# Minibinder swaps against 6,7-dimethyl-8-ribityllumazine synthase

The target is 6,7-dimethyl-8-ribityllumazine synthase from Gammaproteobacteria.

Target sequence: MRSRASAWKSSSSSMRGTSTVAAGASNPKILVVTADYYEDLGKLLEKGARERFLEAGVAEERILLRRVPGCWELPLEVRRLVRLHAPDAVAALGVLIRGETDHYDHIARECCAGLMRVGLEEDIHVALGVLTCRNRAQAEDRCGVRSPERNKGREAANAILRILPADSG

Starting binder sequence: GEDEFDDAFYALYQMAQDNDDDDDEDFADKILNAAYKIAKKYYPDLSDEKLKRRIESMLLVFFPR

The two are predicted to dock like this:
């Protein structure tokens, strides 16, 4: 079905009332993939993203939540899940803390570049909520521990919500 | 092997994160344009509009709008 849908993504505006599950600005299918090496921080990012999509009126069943062990696993799993579920957008979430995360620079570079390549090669929006933090206090701040509106998972959802209406026009 | 694409994008991503609370629209535009140019060099067959929108969705997390 998805191979038919690639042409459909470009031509879905031509057929109404006969489409299968179609991407739409009012009820998009959202994939949230969260690396949970820092389990409590990952939960906060995921919650921030999920809650923001619900606030915007995205139906709960349209929000797919998935986990990977660490940021290293994000690019491959996001690509796999994009091909499997054909979402309208992805929020890729995770935390790396310099001085705590082994192989910090290597993991951060591979994760960031890999997710960018997935977005371009699979033709899908991928909001990059992978936080490369100087220390734990910064990571907590960006996960909304002190201030939920500073939660970068929420900001990833904001980015997607801002972009998707323009795609569907 | 060495991947200039990976290194260049990662550097821009780090710059975006290091300035994520700034309202400097000029700085944000510079980062977005630089990321777009890198992406266009390596994915020249994608349309300009598509590249800009994908890059924007990737980096808006760190640029308040």
């Amino acid at each position: 079905m998805r191979s038919r849908a690639s042409a459909w993504k470009s031509s879905s505006s031509s057929m109404r009332g006969t489409s299968t599950v179609a991407a739409g600005a009012s009820n998009p299918k959202i994939l949230v993939v969260t690396a949970d090496y820092y389990e409590d921080l990952g939960k906060l990012l995921e919650k921030g993203a999920r809650e923001r999509f619900l606030e915007a009126g995205v139906a709960e069943e349209r929000i797919l939540l998935r986990r990977v062990p660490g940021c290293w696993e994000l690019p491959l799993e996001v690509r796999r899940l994009v091909r499997l579920h054909a979402p309208d957008a992805v929020a890729a979430l995770g935390v790396l803390i310099r001085g705590e995360t082994d192989h910090y620079d290597h993991i951060a570079r591979e994760c960031c570049a890999g997710l960018m390549r997935v977005g371009l090669e699979e033709d899908i929006h991928v909001a990059l909520g992978v936080l490369t933090c100087r220390n734990r206090a910064q990571a907590e701040d960006r996960c909304g521990v002190r201030s939920p509106e500073r939660n970068k998972g929420r900001e990833a959802a904001n980015a997607i919500l801002r972009i998707l209406p323009a795609d569907s026009g | 092997g060495e991947d200039e694409f990976d290194d260049a994008f990662y550097a821009l991503y780090q710059m975006a994160q290091d300035n994520d609370d700034d309202d400097d629209e000029d700085f944000a535009d510079k980062i977005l344009n630089a990321a777009y140019k890198i992406a266009k060099k390596y994915y020249p067959d994608l349309s300009d509009e598509k590249l800009k929108r994908r890059i924007e969705s990737m980096l808006l997390v760190f640029f308040p709008r």

All structures and binding changes described here are computational predictions, not experimental observations.

## F9→M and V61→P

For the F9→M, V61→P variant, the predicted binding affinity improves over the starting binder. In the binder's first helix, M9 keeps phenylalanine's contact with target M116 but gives up C112 and L128. In the third helix, P61 trades target A127 for A159, stays against E155 and A156, and hydrogen bonds to K152 through its backbone. Proline's compact ring may suit this alanine-lined patch, though neither swap is tested alone. Both carry forward as the baseline, the running best against which new designs are compared.

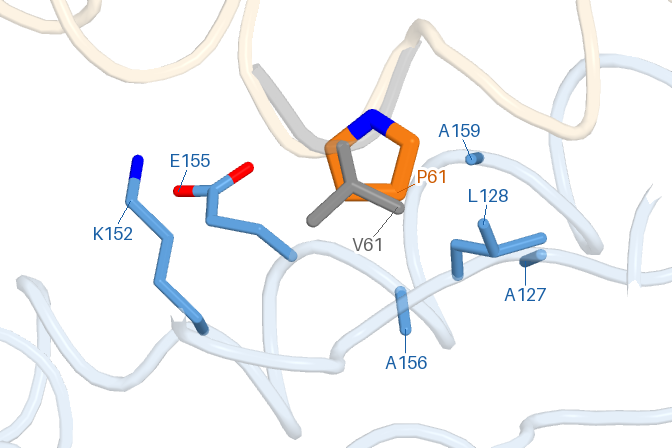
V61→P beside target A127, K152, E155, A156 and A159, with the old side chain in gray, the new one in orange and target residues in blue. The close-ups each come from a single predicted structure, whose polar contacts are dashed; a bond that most other predictions lack is treated as absent in the text.

## A39→S and L51→A

With A39→S and L51→A applied, binding to the target is presumably maintained. Serine, in the second helix, touches target L120 as alanine does. Binder L51 only grazes L120, so shortening it probably sacrifices little. The baseline stays.

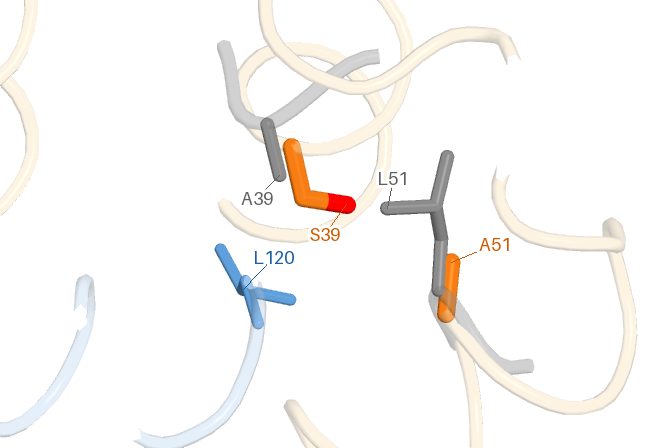
A39→S and L51→A, shown with target L120.

## F62→M and R65→L

When you put F62→M and R65→L into the binder, modelled affinity for the target holds. M62 keeps target K152 but loses the ring's contact with L131, while the terminal L65 finds target E155 and N158. Binder D20 also loses its salt bridge to K152. Gains and losses may cancel, and neither swap is kept.

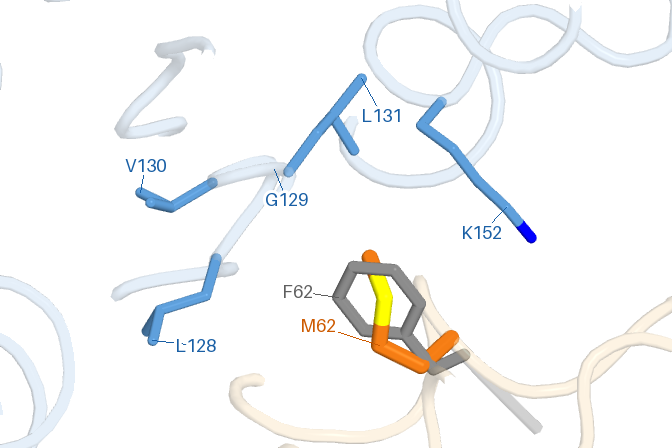
F62→M near target L128, L131 and K152.

## E2→T and Q17→I

Predicted affinity for the target after E2→T and Q17→I: essentially unchanged. T2 preserves a backbone hydrogen bond to target R117. In the first helix, Q17 hydrogen bonds to target V130, T132 and R142. Isoleucine retains only the bond from its own backbone to R142, but rests against L131 and R142. Nonpolar contact may compensate for the lost bonds. The baseline stands.

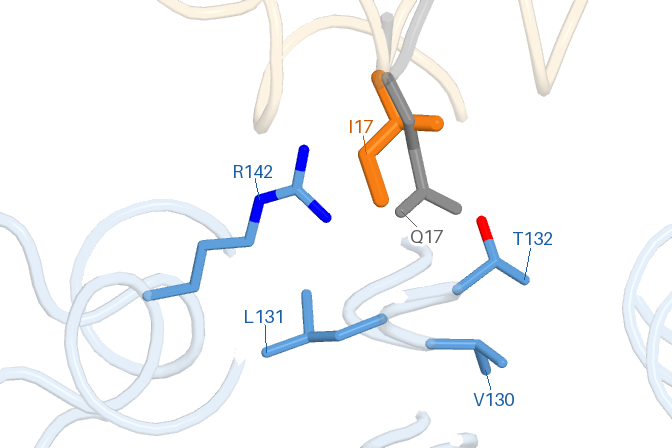
Q17→I among target V130, L131, T132 and R142.

## K50→N and E56→Q

After K50→N and E56→Q, the computed affinity for the target is about the same. Both sit in the third helix. N50 replaces a salt bridge to target D123 with a hydrogen bond, suggesting that a neutral polar partner can serve there. Q56 stays against target I163 and adds contact with W8, including a hydrogen bond to its backbone. Neither swap is adopted.

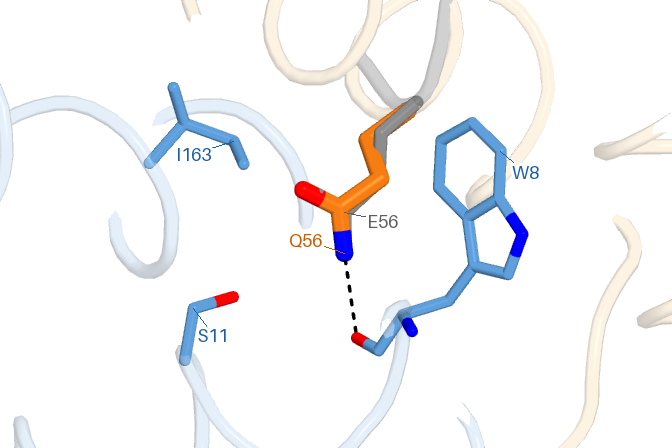
E56→Q with target W8, S11 and I163.

## R53→S and P64→S

Here's what R53→S and P64→S do to this binder: they leave predicted affinity about level. Serine is too short to keep R53's salt bridge to target D167, its hydrogen bond to the I163 backbone or its contact with A166, so these appear dispensable. Binder position 64 goes from no stable contact to brushing target E155 and R162. The baseline is unchanged.

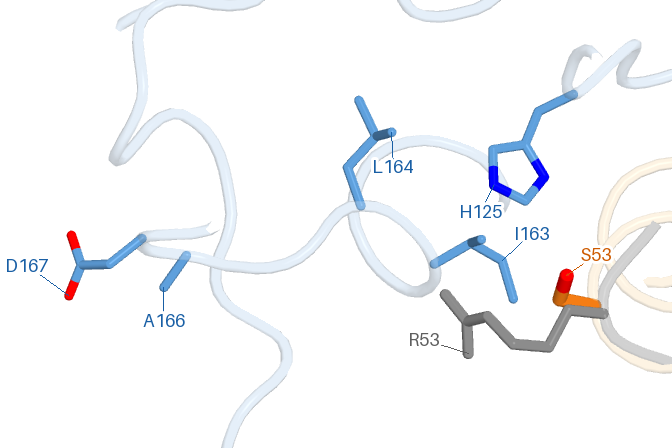
R53→S near target I163, A166 and D167.

## F5→E, L46→G, K50→L and R53→K

For the variant with F5→E, L46→G, K50→L and R53→K, the predicted binding affinity declines. Binder F5 and L46 both cover target L120; E5 instead pairs with R117, and G46 makes no lasting contact. L50 abandons target D123 for W8, K53 only skims H125 and I163, and the binder shifts on the target.

Since serine is tolerated at 53, uncovering L120 and losing the polar partner for D123 are likelier causes, though the swaps cannot be separated. The design is dropped.

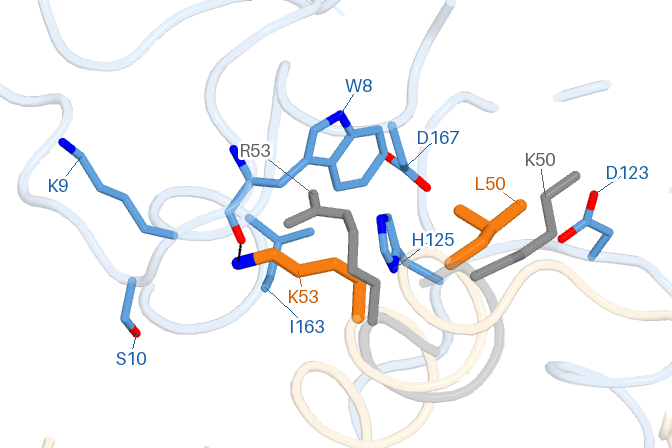
R53→K and K50→L with target W8, D123, H125, I163 and D167.

## Y10→F, R54→L, E56→Q and F62→L

With Y10→F, R54→L, E56→Q and F62→L applied, binding is expected to stay much the same. F10 keeps target A108 and R109 and adds C112. L54 loses arginine's hydrogen bonds and its salt bridges to target D123 and D167, yet still lies against L120, D123, I124 and H125. Filling that site may matter more than charge. Q56 again reaches target W8, while L62 loses L131 and scarcely meets K152. The baseline remains.

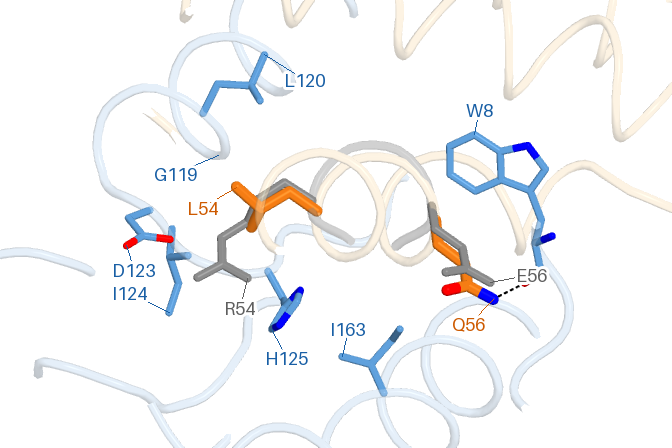
R54→L and E56→Q with target W8, L120, D123, I124, H125 and I163.

## D21→P, D23→N, R54→H and L59→F

When you put D21→P, D23→N, R54→H and L59→F into the binder, predicted affinity for the target rises. In the loop after the first helix, P21 leans on target R150 in place of a salt bridge, and N23 lets go of target M1.

In the third helix, H54 occupies arginine's site and hydrogen bonds to target D123, H125 and the I124 backbone. F59 settles against target M116, which leucine hardly reaches. A ring that both fills space and hydrogen bonds, together with more cover for a methionine, could explain the gain, but no swap is isolated. All four enter the baseline.

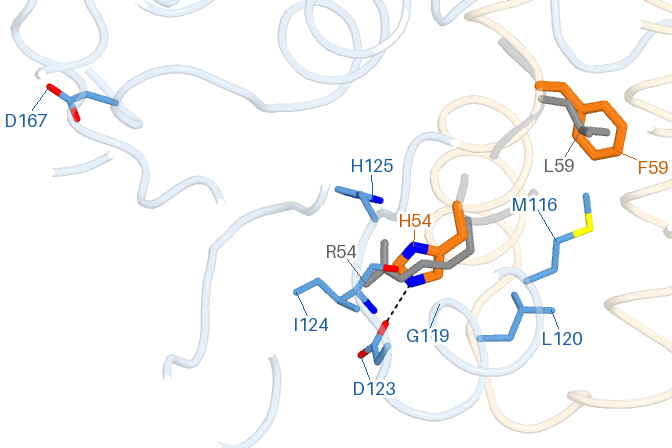
R54→H and L59→F with target M116, L120, D123, I124 and H125.

## D3→T, D20→M, A39→V and E56→Y

Modelled affinity for the target after D3→T, D20→M, A39→V and E56→Y: reduced. T3 loses a salt bridge to target R109, and M20 loses those to R142 and K152. V39 still meets target L120, while Y56 keeps W8 but leaves I163. Removing acids that face basic target residues is a plausible cause, although the blame may be shared. None of the swaps is kept.

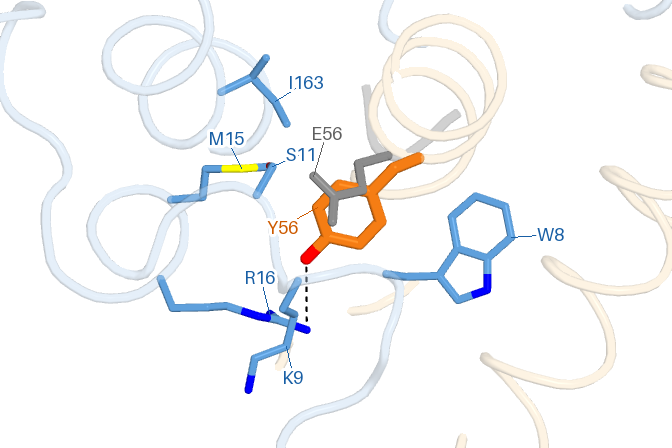
E56→Y near target W8, K9 and I163.

## R53→S and P64→I

After R53→S and P64→I, the predicted affinity is about the same. In this baseline R53 merely rests against target I163, so serine has little to lose. I64 adds contact with target N158, A159 and R162, which proline lacks, but extra contact at the binder's tail brings no clear benefit. The baseline stays.

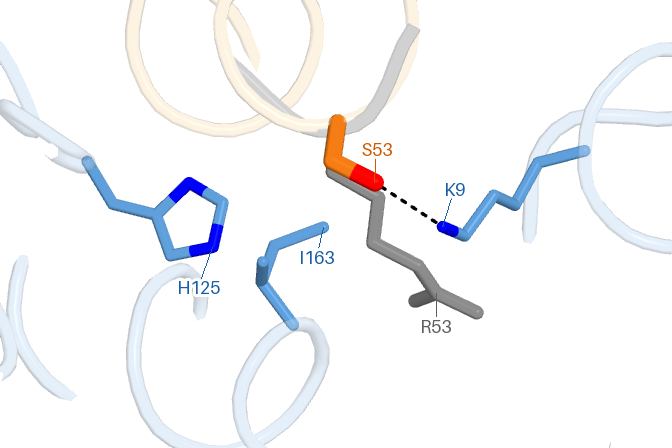
R53→S with target K9, H125 and I163.

## D3→E and I31→L

Here's what D3→E and I31→L do to this binder: they keep computed affinity roughly unchanged. E3 retains its charge but loses the salt bridge to target R109, while binder E2 gains one to R117. Neither residue at binder position 31 has a lasting target contact. The bridge from position 3 seems replaceable, and the baseline stands.

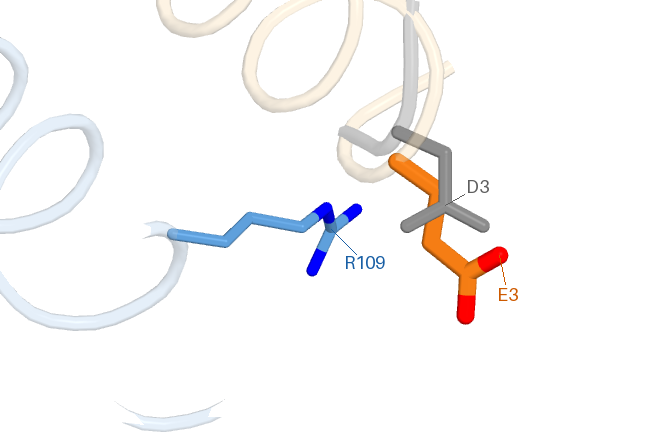
D3→E beside target R109.

## M9→Y, Y13→I, H54→N and R65→V

For the variant with M9→Y, Y13→I, H54→N and R65→V, the modelled binding affinity declines. Y9 keeps target M116, and V65 weakens the contact with R162. I13 still touches target C112 and L128, but loses M116 and tyrosine's hydrogen bonds to the backbone of L128 and V130. N54 bonds to target D123 and touches G119, leaving L120, I124 and H125. Binder D20 also loses target R142.

The missing hydroxyl at 13 and the underfilled site at 54 are both plausible causes. The design is set aside.

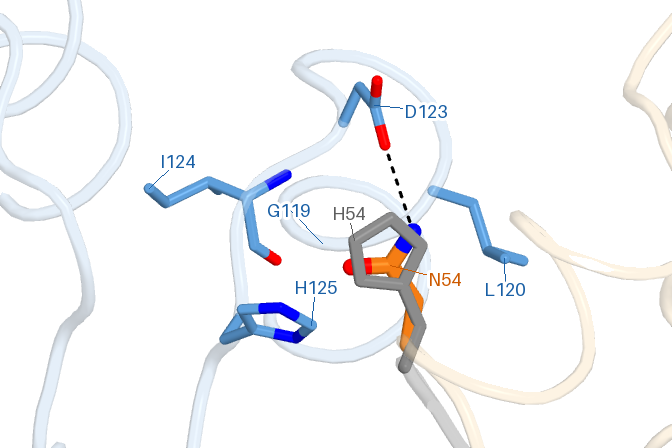
H54→N with target G119, L120, D123, I124 and H125.

## Y10→F, Q17→K, K50→L and K52→R

With Y10→F, Q17→K, K50→L and K52→R applied, binding to the target is presumably reduced. F10 keeps tyrosine's contacts. K17 still bonds to target T132, but loses V130 and brings a positive charge close to R142. Nearby, binder D20 loses its bridge to R142 and Y13 its bond to target L128. L50 cannot pair with target D123, and R52 loses target A7 and W8.

As uncharged isoleucine is tolerated at 17, repulsion is a reasonable suspect, alongside the losses at 50 and 52. The baseline is retained.

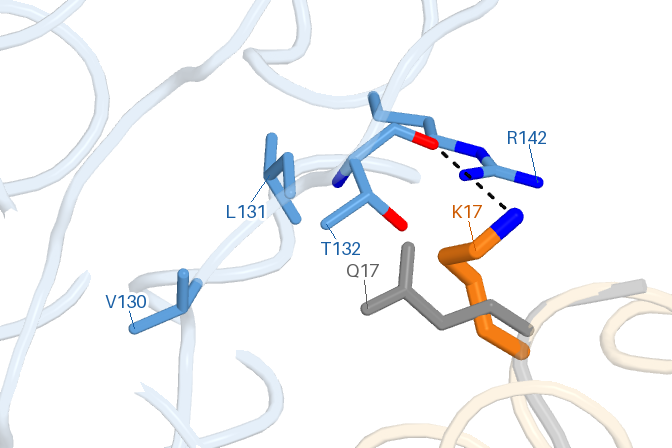
Q17→K among target V130, L131, T132 and R142.

## D6→N and H54→K

When you put D6→N and H54→K into the binder, predicted affinity holds. N6 trades a salt bridge to target R117 for a hydrogen bond and removes a negative charge near E110, changes that may offset each other. K54 loses histidine's hydrogen bonds but forms a salt bridge to target D123 and still contacts L120, I124 and H125. This again suggests that filling the site is what counts. Neither swap carries forward.

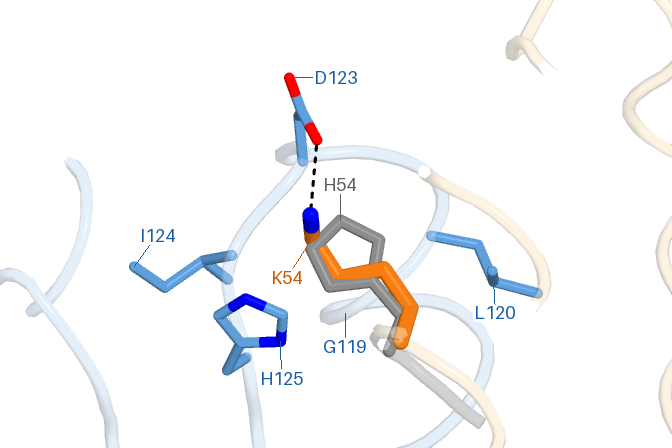
H54→K with target L120, D123, I124 and H125.

## Y10→L, Y13→W, E56→K and R65→K

Computed affinity for the target after Y10→L, Y13→W, E56→K and R65→K: reduced. L10 loses target A108. W13 keeps target C112, M116 and L128 but, like isoleucine, lacks tyrosine's hydrogen bonds to the backbone of L128 and V130. K56 keeps its neighbors and bonds to the target W8 backbone, while K65 only brushes R162. The recurring loss at 13 points to the hydroxyl, though other swaps accompany it each time. The design is dropped.

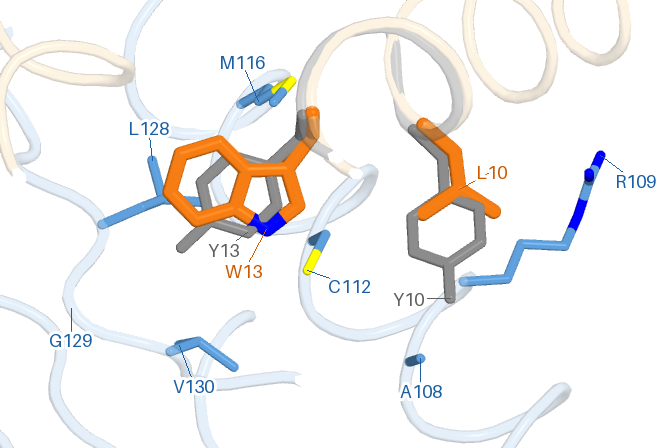
Y13→W and Y10→L with target A108, R109, C112, M116, L128 and V130.

## D6→N, D7→N, R53→S and M58→L

After D6→N, D7→N, R53→S and M58→L, the affinity is predicted to be about the same. N6 loses its bridge to target R117 as binder E2 gains one, and N7 turns a bridge to R109 into a hydrogen bond. S53 again makes little contact. L58 keeps target M116 and exchanges G119, L120 and L128 for V126, with which it forms a backbone hydrogen bond. These trades seem to balance, and the baseline stays.

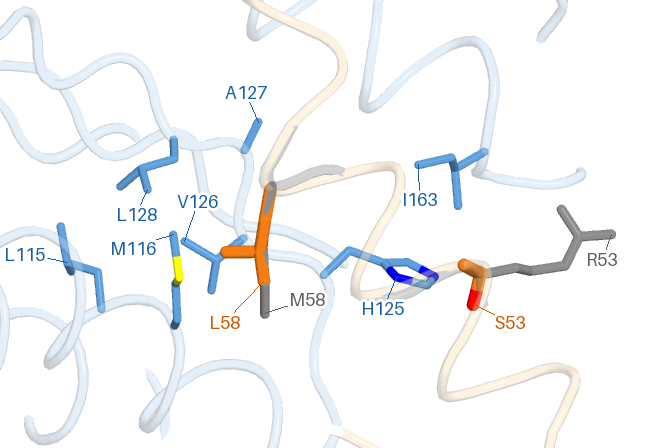
M58→L and R53→S with target M116, H125, V126, L128 and I163.

## What the target wants from a binder

The best design overall carries F9→M, D21→P, D23→N, R54→H, L59→F and V61→P. It is predicted to bind better than the starting binder, and its interface is modelled with confidence.

Final binder sequence: GEDEFDDAMYALYQMAQDNDPDNDEDFADKILNAAYKIAKKYYPDLSDEKLKRHIESMFLPFFPR

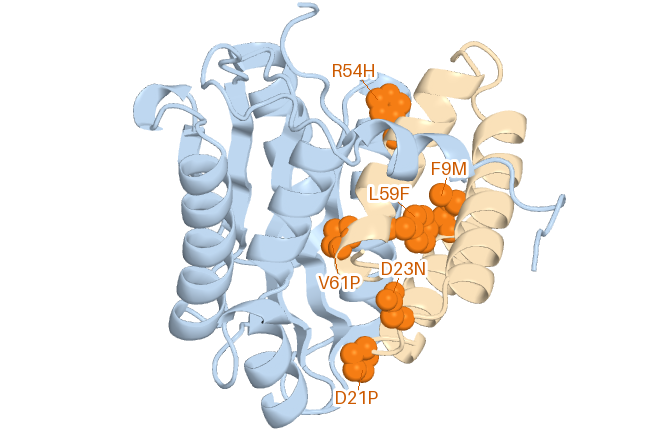
The final complex, with the target in pale blue, the binder in pale orange and side chains that differ from the start as orange spheres.

The predictions favor nonpolar cover for target C112, M116, L120 and L128, supplied by binder F5, M9, Y10, Y13, L46, M58 and F59. They also favor proline at binder position 61, against target A156 and A159. Because swaps come in groups, these preferences and those below are inferences.

At binder position 13, the predictions favor tyrosine, which combines a ring with hydrogen bonds to the target's strand. Position 54 appears to need enough bulk to span target L120 through H125: histidine is in the best design, and arginine, leucine and lysine also fit. Target D123 seems to prefer a polar partner at binder position 50, and target R142 an acid at 20 with an uncharged residue at 17.

Binder positions 53 and 64 are tolerant, as are the acid-to-amide swaps at 6 and 7. The changes to avoid, by these predictions, are uncovering target L120, replacing binder Y13, shrinking position 54 to asparagine, putting leucine at 50, and removing the acid or adding a positive charge beside target R142.